Researcher: The target is a DUF5076 domain-containing protein from Caulobacter.

Target sequence: MRGRVHARSGMPEEVVMDALTVPAAALRDTSAVELARVWIAERGLHCSLKFGLYAEESVVMETTAWGIILADLAGHVADALSAEGMGPRSTLYEAIVGSFNVEATSPTAQRTGGAPAASG

Starting binder: DEHKKFMARRVLQQIINNARIYIKNPGALEEDLLQNFAAVLGDEKEAKEFLEKFKKYLKELREKGIDSPEAIIKFLYDNSPKGREFVKEALSQ

Predicted complex (target, then binder):
Amino acid sequence: MRGRVHARSGMPEEVVMDALTVPAAALRDTSAVELARVWIAERGLHCSLKFGLYAEESVVMETTAWGIILADLAGHVADALSAEGMGPRSTLYEAIVGSFNVEATSPTAQRTGGAPAASG
Amino acid sequence: DEHKKFMARRVLQQIINNARIYIKNPGALEEDLLQNFAAVLGDEKEAKEFLEKFKKYLKELREKGIDSPEAIIKFLYDNSPKGREFVKEALSQ
Repeated sequence: MRGRVHARSGMPEEVVMDALTVPAAALRDTSAVELARVWIAERGLHCSLKFGLYAEESVVMETTAWGIILADLAGHVADALSAEGMGPRSTLYEAIVGSFNVEATSPTAQRTGGAPAASG
Repeated sequence: DEHKKFMARRVLQQIINNARIYIKNPGALEEDLLQNFAAVLGDEKEAKEFLEKFKKYLKELREKGIDSPEAIIKFLYDNSPKGREFVKEALSQ
């Protein structure tokens, strides 16, 4: 058998072929910060988060900041849906916020998330 | 620290928006204002005390027909050392 496969142990996320591209504004701004990557994988929602940026000022500043970030994300989704002709932006935004509040109050992910996936 | 300035500007705008609603409808968004001040001041007791002073000020603004963002910013700047530093960061270039 061929044992001459060259392994490159430094090959990080560039082997993930279906990742979204970096926004042009983030490429232009040397102060840009990537806040989150959100994936549906292995029957769940999985996130990589850059958190704690504001927590040294206060924990409440950190939670406030994430509220703003999530609202901006919802706004971007509403904009995209409106551009696709799905309805007025404000109606779509309010629907997203409403669904968020329902989910936050009674999460549908009542499973433990302990799927018997191989770790590693 | 551009991400800190960005977020300070956003929190300042929340305070301004919430305060202007409170002026029009006294008592509205009081919990939201408390959370805003807890974020800025880093202490819930200090935030509650600051909120009580702020509500008196907003009542005076309402009586004078004033709801300008500048009046709200001035209160933050004049009535707390942490409020002053927060305003400086939010308005920095």

Modeller: All structures and binding outcomes here are computed predictions rather than measurements.

Researcher: Binder E89, in helix 5, sits near the like-charged target E57. Which way does E89K shift affinity?

Modeller: Upward, by prediction. K89 forms a salt bridge with E57, probably turning repulsion into attraction, and binder H3 gains a hydrogen bond to target Y54. This becomes the parent sequence.

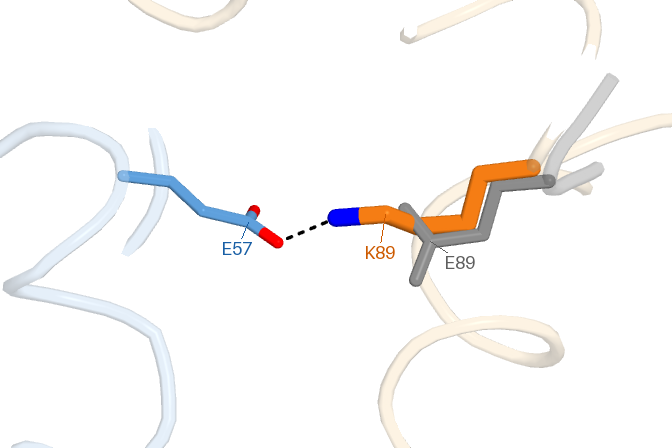
E89K beside target E57, with the old side chain gray, the new one orange and target residues blue. Dashes in these pictures mark polar contacts in a single prediction; the text goes by what most predictions agree on, which may be fewer bonds.

Researcher: Binder A39, in helix 2, rests against target V60 and M61 and hydrogen-bonds through its backbone to S58. Does A39G strengthen or weaken binding?

Modeller: It is predicted to weaken it, so the parent stays. Glycine makes a backbone hydrogen bond with M61 instead, and contacts shift elsewhere, breaking the K89 salt bridge. Alanine's methyl group probably helps seat the helix.

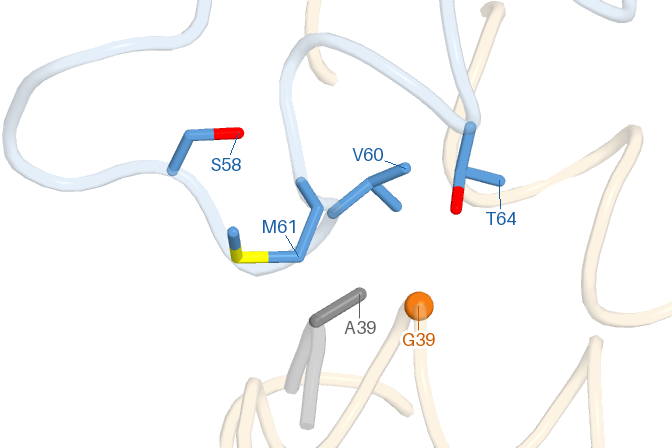
A39G with target S58, V60, M61 and T64.

Researcher: Binder R10, in helix 1, lies against target I68 and pairs with D72, while binder A38 touches V60. Should I prioritize R10I/A38L?

Modeller: No, predicted binding falls sharply, and no reliable complex emerges. Isoleucine cannot keep the salt bridge, a plausible cause, though this mutant doesn't separate the swaps.

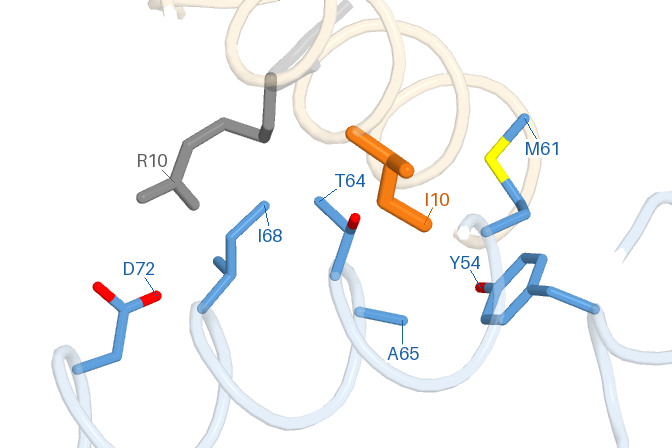
R10I with target Y54, M61, T64, A65, I68 and D72.

Researcher: Binder A8 has no lasting target contact. Where does affinity go if A8R joins A39G, which removes the methyl beside target V60 and M61?

Modeller: Neither way; it is likely unchanged, and the parent stays. R8 pairs with target E57, while G39 keeps the S58 hydrogen bond but loses the packing. The new charge pair may offset glycine's cost.

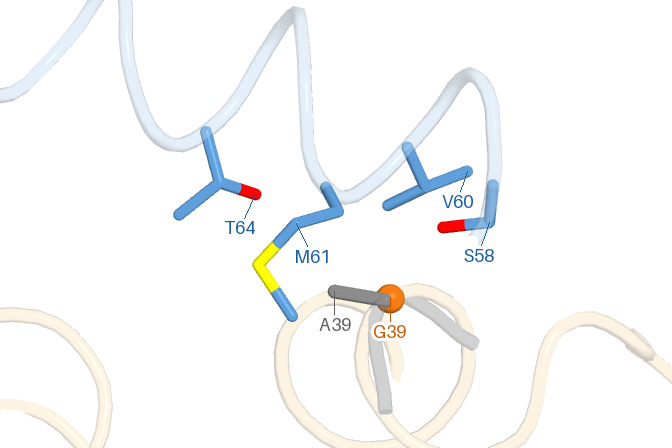
A39G, from A8R/A39G, with target S58, V60, M61 and T64.

Researcher: Binder Q35 only grazes target V60, and binder R84 makes no consistent contact. Is Q35H/R84K stronger or weaker?

Modeller: It is predicted to be much weaker, with no dependable binding arrangement. The old contacts don't explain that.

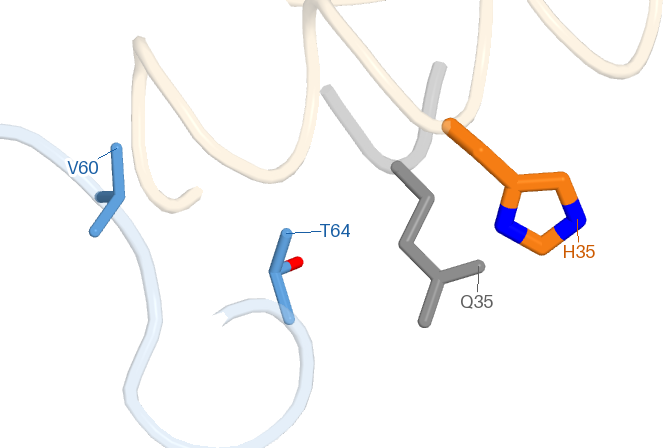
Q35H with target V60 and T64.

Researcher: Binder Q14 leans on target I68, and A39 on V60 and M61. Is Q14M/A39G worth prioritizing?

Modeller: No, computed binding falls. M14 still meets I68, but G39 again bonds to the M61 backbone, and binder H3 loses its contact with target V33 and its hydrogen bond to Y54. The resemblance to A39G alone suggests glycine is responsible.

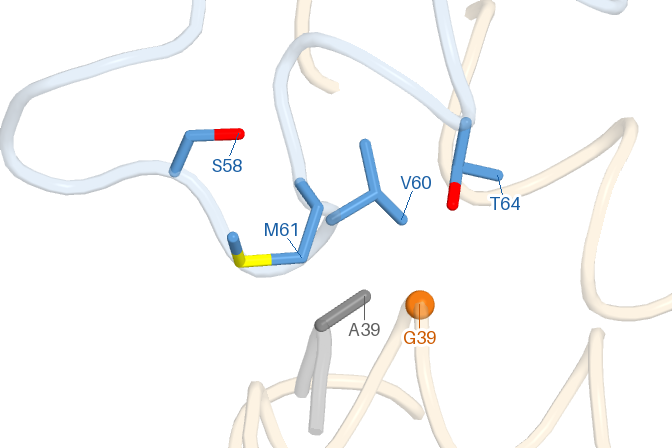
A39G, from Q14M/A39G, with target S58, V60, M61 and T64.

Researcher: Binder K4 lies along target Y54, and Q14 against I68. In which direction does K4R/Q14R move affinity?

Modeller: It likely drops. R4 trades the Y54 packing for a hydrogen bond to target L53's backbone and a salt bridge with E56, while R14 stays on I68. Losing the ring contact may outweigh those gains, but either swap could be responsible.

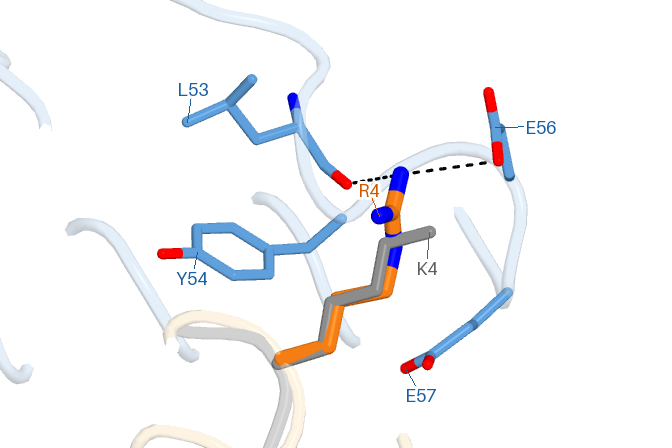
K4R with target L53, Y54, E56 and E57.

Researcher: Binder A8 makes no stable contact, and Q35 just brushes target V60. Does A8R/Q35H strengthen or weaken binding?

Modeller: It is predicted to strengthen it, giving a new parent sequence. R8 pairs with target E56 and E57, and H35 settles against V60. Binder K89 switches from E57 to E56, while binder V11 meets target M61 and F86 meets E57. Positive charge plausibly suits this acidic loop, though neither swap is isolated. Histidine is evidently tolerated here, casting suspicion on R84K or its pairing with Q35H.

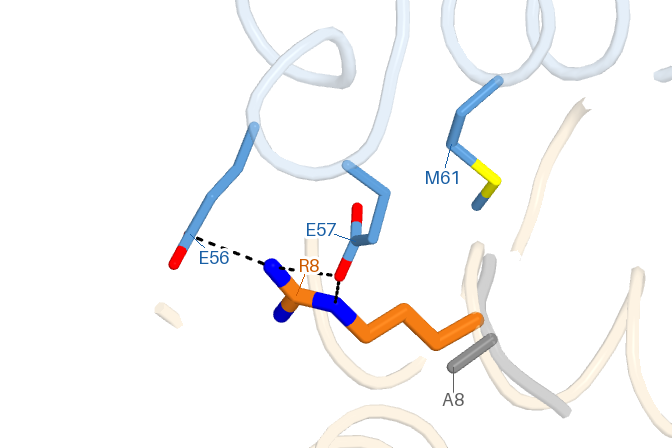
A8R with target E56, E57 and M61.

Researcher: Should I prioritize K4E, replacing the binder lysine that rests on target Y54?

Modeller: No, modelled binding falls steeply. E4 hardly reaches target L53 and Y54, binder R8 and K89 lose their links to E56, and F86 leaves E57. Glutamate is shorter and probably repels the acidic loop.

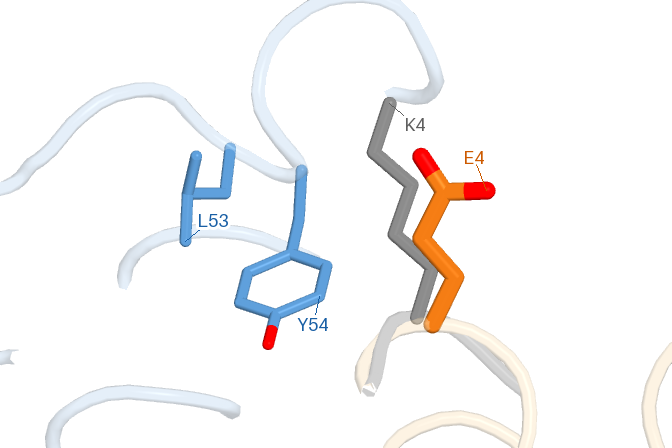
K4E with target L53 and Y54.

Researcher: Binder A39 sits against target S58, V60 and M61. How does A39L shift affinity?

Modeller: Strongly downward, by prediction, without a credible docked structure. With the backbone so near the target, leucine probably has no room.

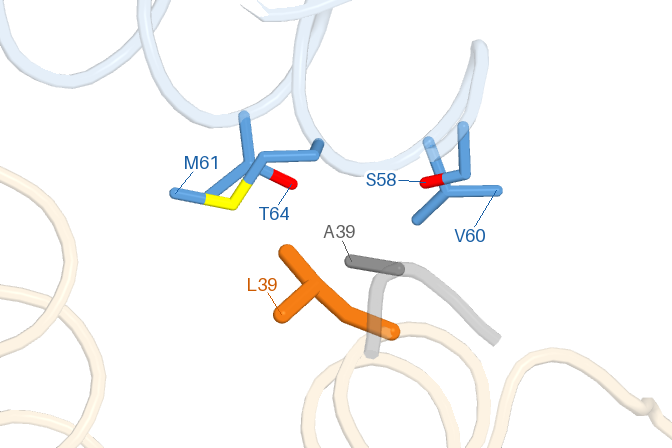
A39L with target S58, V60, M61 and T64.

Researcher: Binder H3 nestles against target V33, L53 and Y54, hydrogen-bonding to the tyrosine. Does H3R help or hurt binding?

Modeller: It is predicted to hurt greatly. R3 retains only V33. Binder M7 gains target M61 and H35 bonds to T64, but R8 and K89 both let go of E56. The compact ring seems to fit where a long, flexible chain doesn't.

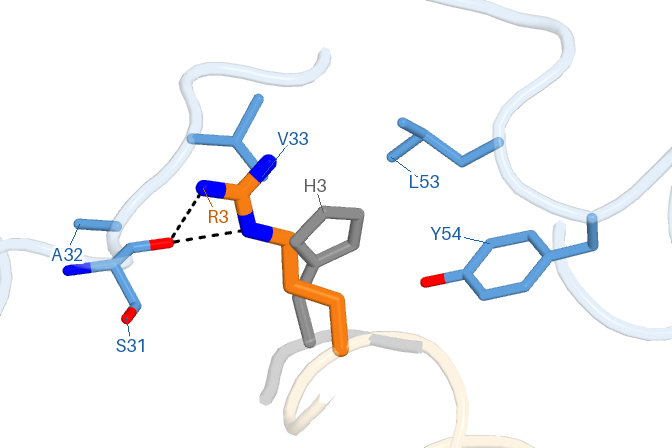
H3R with target S31, A32, V33, L53 and Y54.

Researcher: Binder M7 fits among target Y54, A65, I68 and I69, and A39 against V60 and M61. Should M7L/A39E be a priority?

Modeller: No, expected binding drops heavily, and the binder cannot be placed reliably. Glutamate probably crowds position 39, as leucine seems to, so M7L's own effect remains unknown.

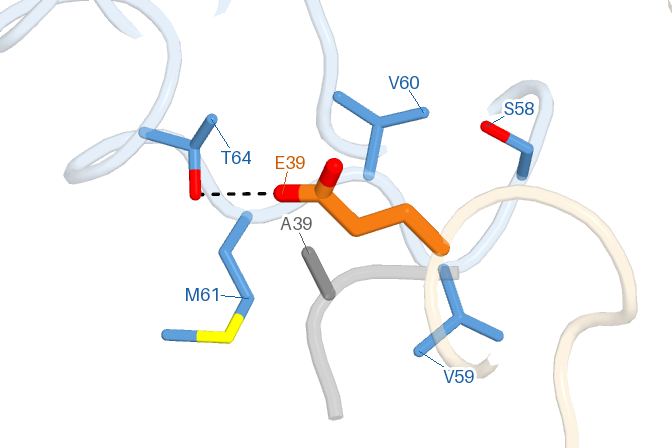
A39E, from M7L/A39E, with target S58, V59, V60, M61 and T64.

Researcher: Binder A38 touches target V60, while the binder's own K56, in helix 3, has no persistent target contact. Which way does A38L/K56E take affinity?

Modeller: It likely rises, and this mutant becomes the parent sequence. L38 stays on V60, perhaps covering more hydrophobic surface, and the new glutamate makes no steady contact. Neither swap can take sole credit, but leucine's fit here points to R10I as the earlier problem.

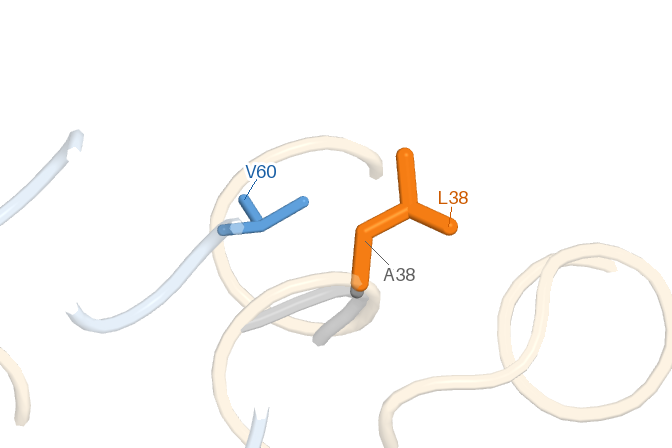
A38L with target V60.

Researcher: With binder Q14 on target I68 and A39 on V60 and M61, is Q14M/A39E stronger or weaker?

Modeller: Far weaker in the prediction, with no trustworthy complex. Q14M still allowed docking alongside A39G, so glutamate's bulk and charge are the likelier cause.

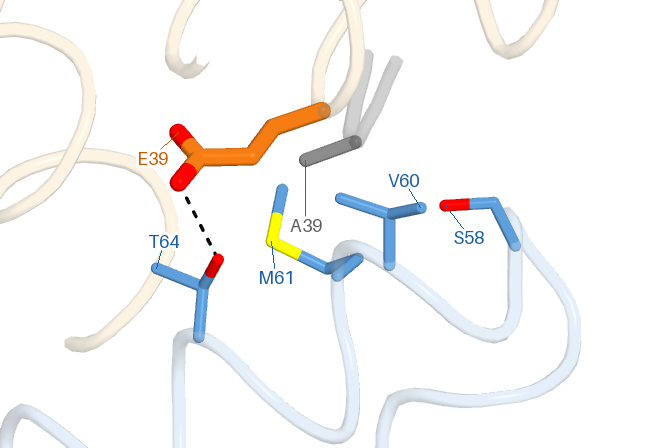
A39E, from Q14M/A39E, with target S58, V60, M61 and T64.

Researcher: Binder K4 contacts target Y54, and R10 contacts I68 and D72. Should I prioritize K4N/R10K?

Modeller: No, predicted binding falls a long way. N4 only skims L53 and Y54, and K10 keeps I68 but loses the D72 salt bridge despite its charge. Binder H3's bond to Y54, R8's to E56 and F86's contact with E57 also go. Both replacements may lack the necessary reach.

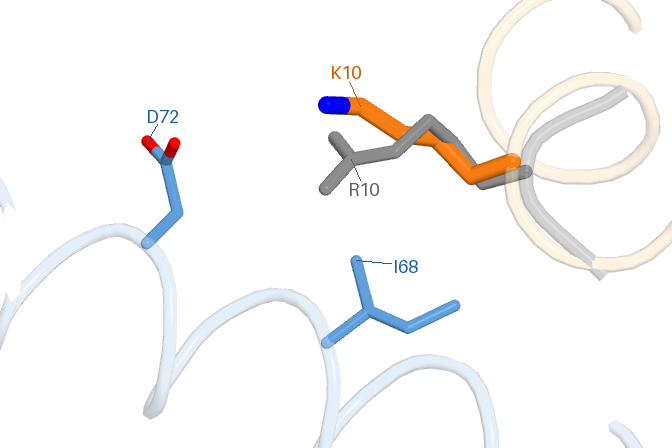
R10K with target I68 and D72.

Researcher: Binder F86 rests on target E57 and M61, and R10 spans I68 and D72. What does R10W/F86R do to affinity?

Modeller: It likely plunges, and no convincing complex forms. Tryptophan cannot form the D72 salt bridge, and arginine removes an aromatic ring from beside M61; either could matter.

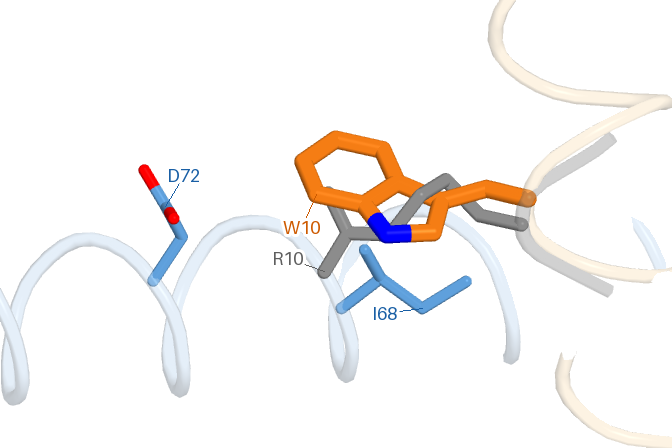
R10W with target I68 and D72.

Researcher: Which design comes out best overall, and what does this target want?

Modeller: The best carries A8R/Q35H/A38L/K56E/E89K. It has a confidently modelled interface and is predicted to bind far better than the start.

Final binder: DEHKKFMRRRVLQQIINNARIYIKNPGALEEDLLHNFLAVLGDEKEAKEFLEKFKEYLKELREKGIDSPEAIIKFLYDNSPKGREFVKKALSQ

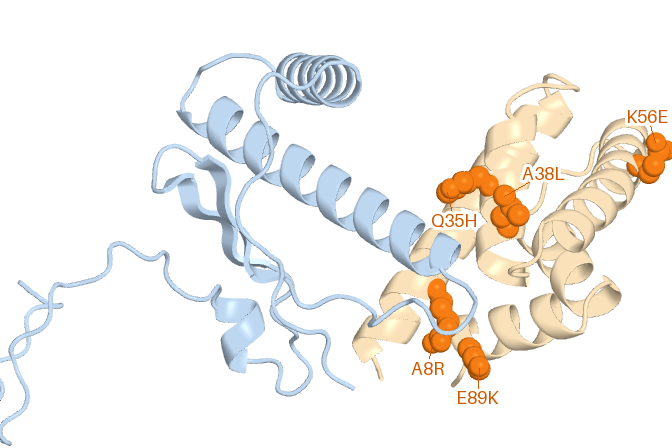
The final complex, with the target pale blue, the binder pale orange and side chains that differ from the start as orange spheres.

Modeller: The predictions favor positive side chains at binder positions 8 and 89, facing the target's E56 and E57 loop. Along helix 1, they favor H3's ring and K4's long chain against target Y54, and R10 reaching D72. Every mutant replacing one of those fares worse, though R10 is never changed alone.

Binder M7, V11, Q14 and F86 supply packing across target Y54, M61, A65, I68 and I69, but their individual preferences are unresolved. In helix 2, target V60 accommodates histidine at binder position 35 and leucine at 38, while position 39 does best with alanine.

The predictions argue against glycine or bulky residues at 39, acidic residues facing the acidic loop, and assuming that lysine and arginine are interchangeable.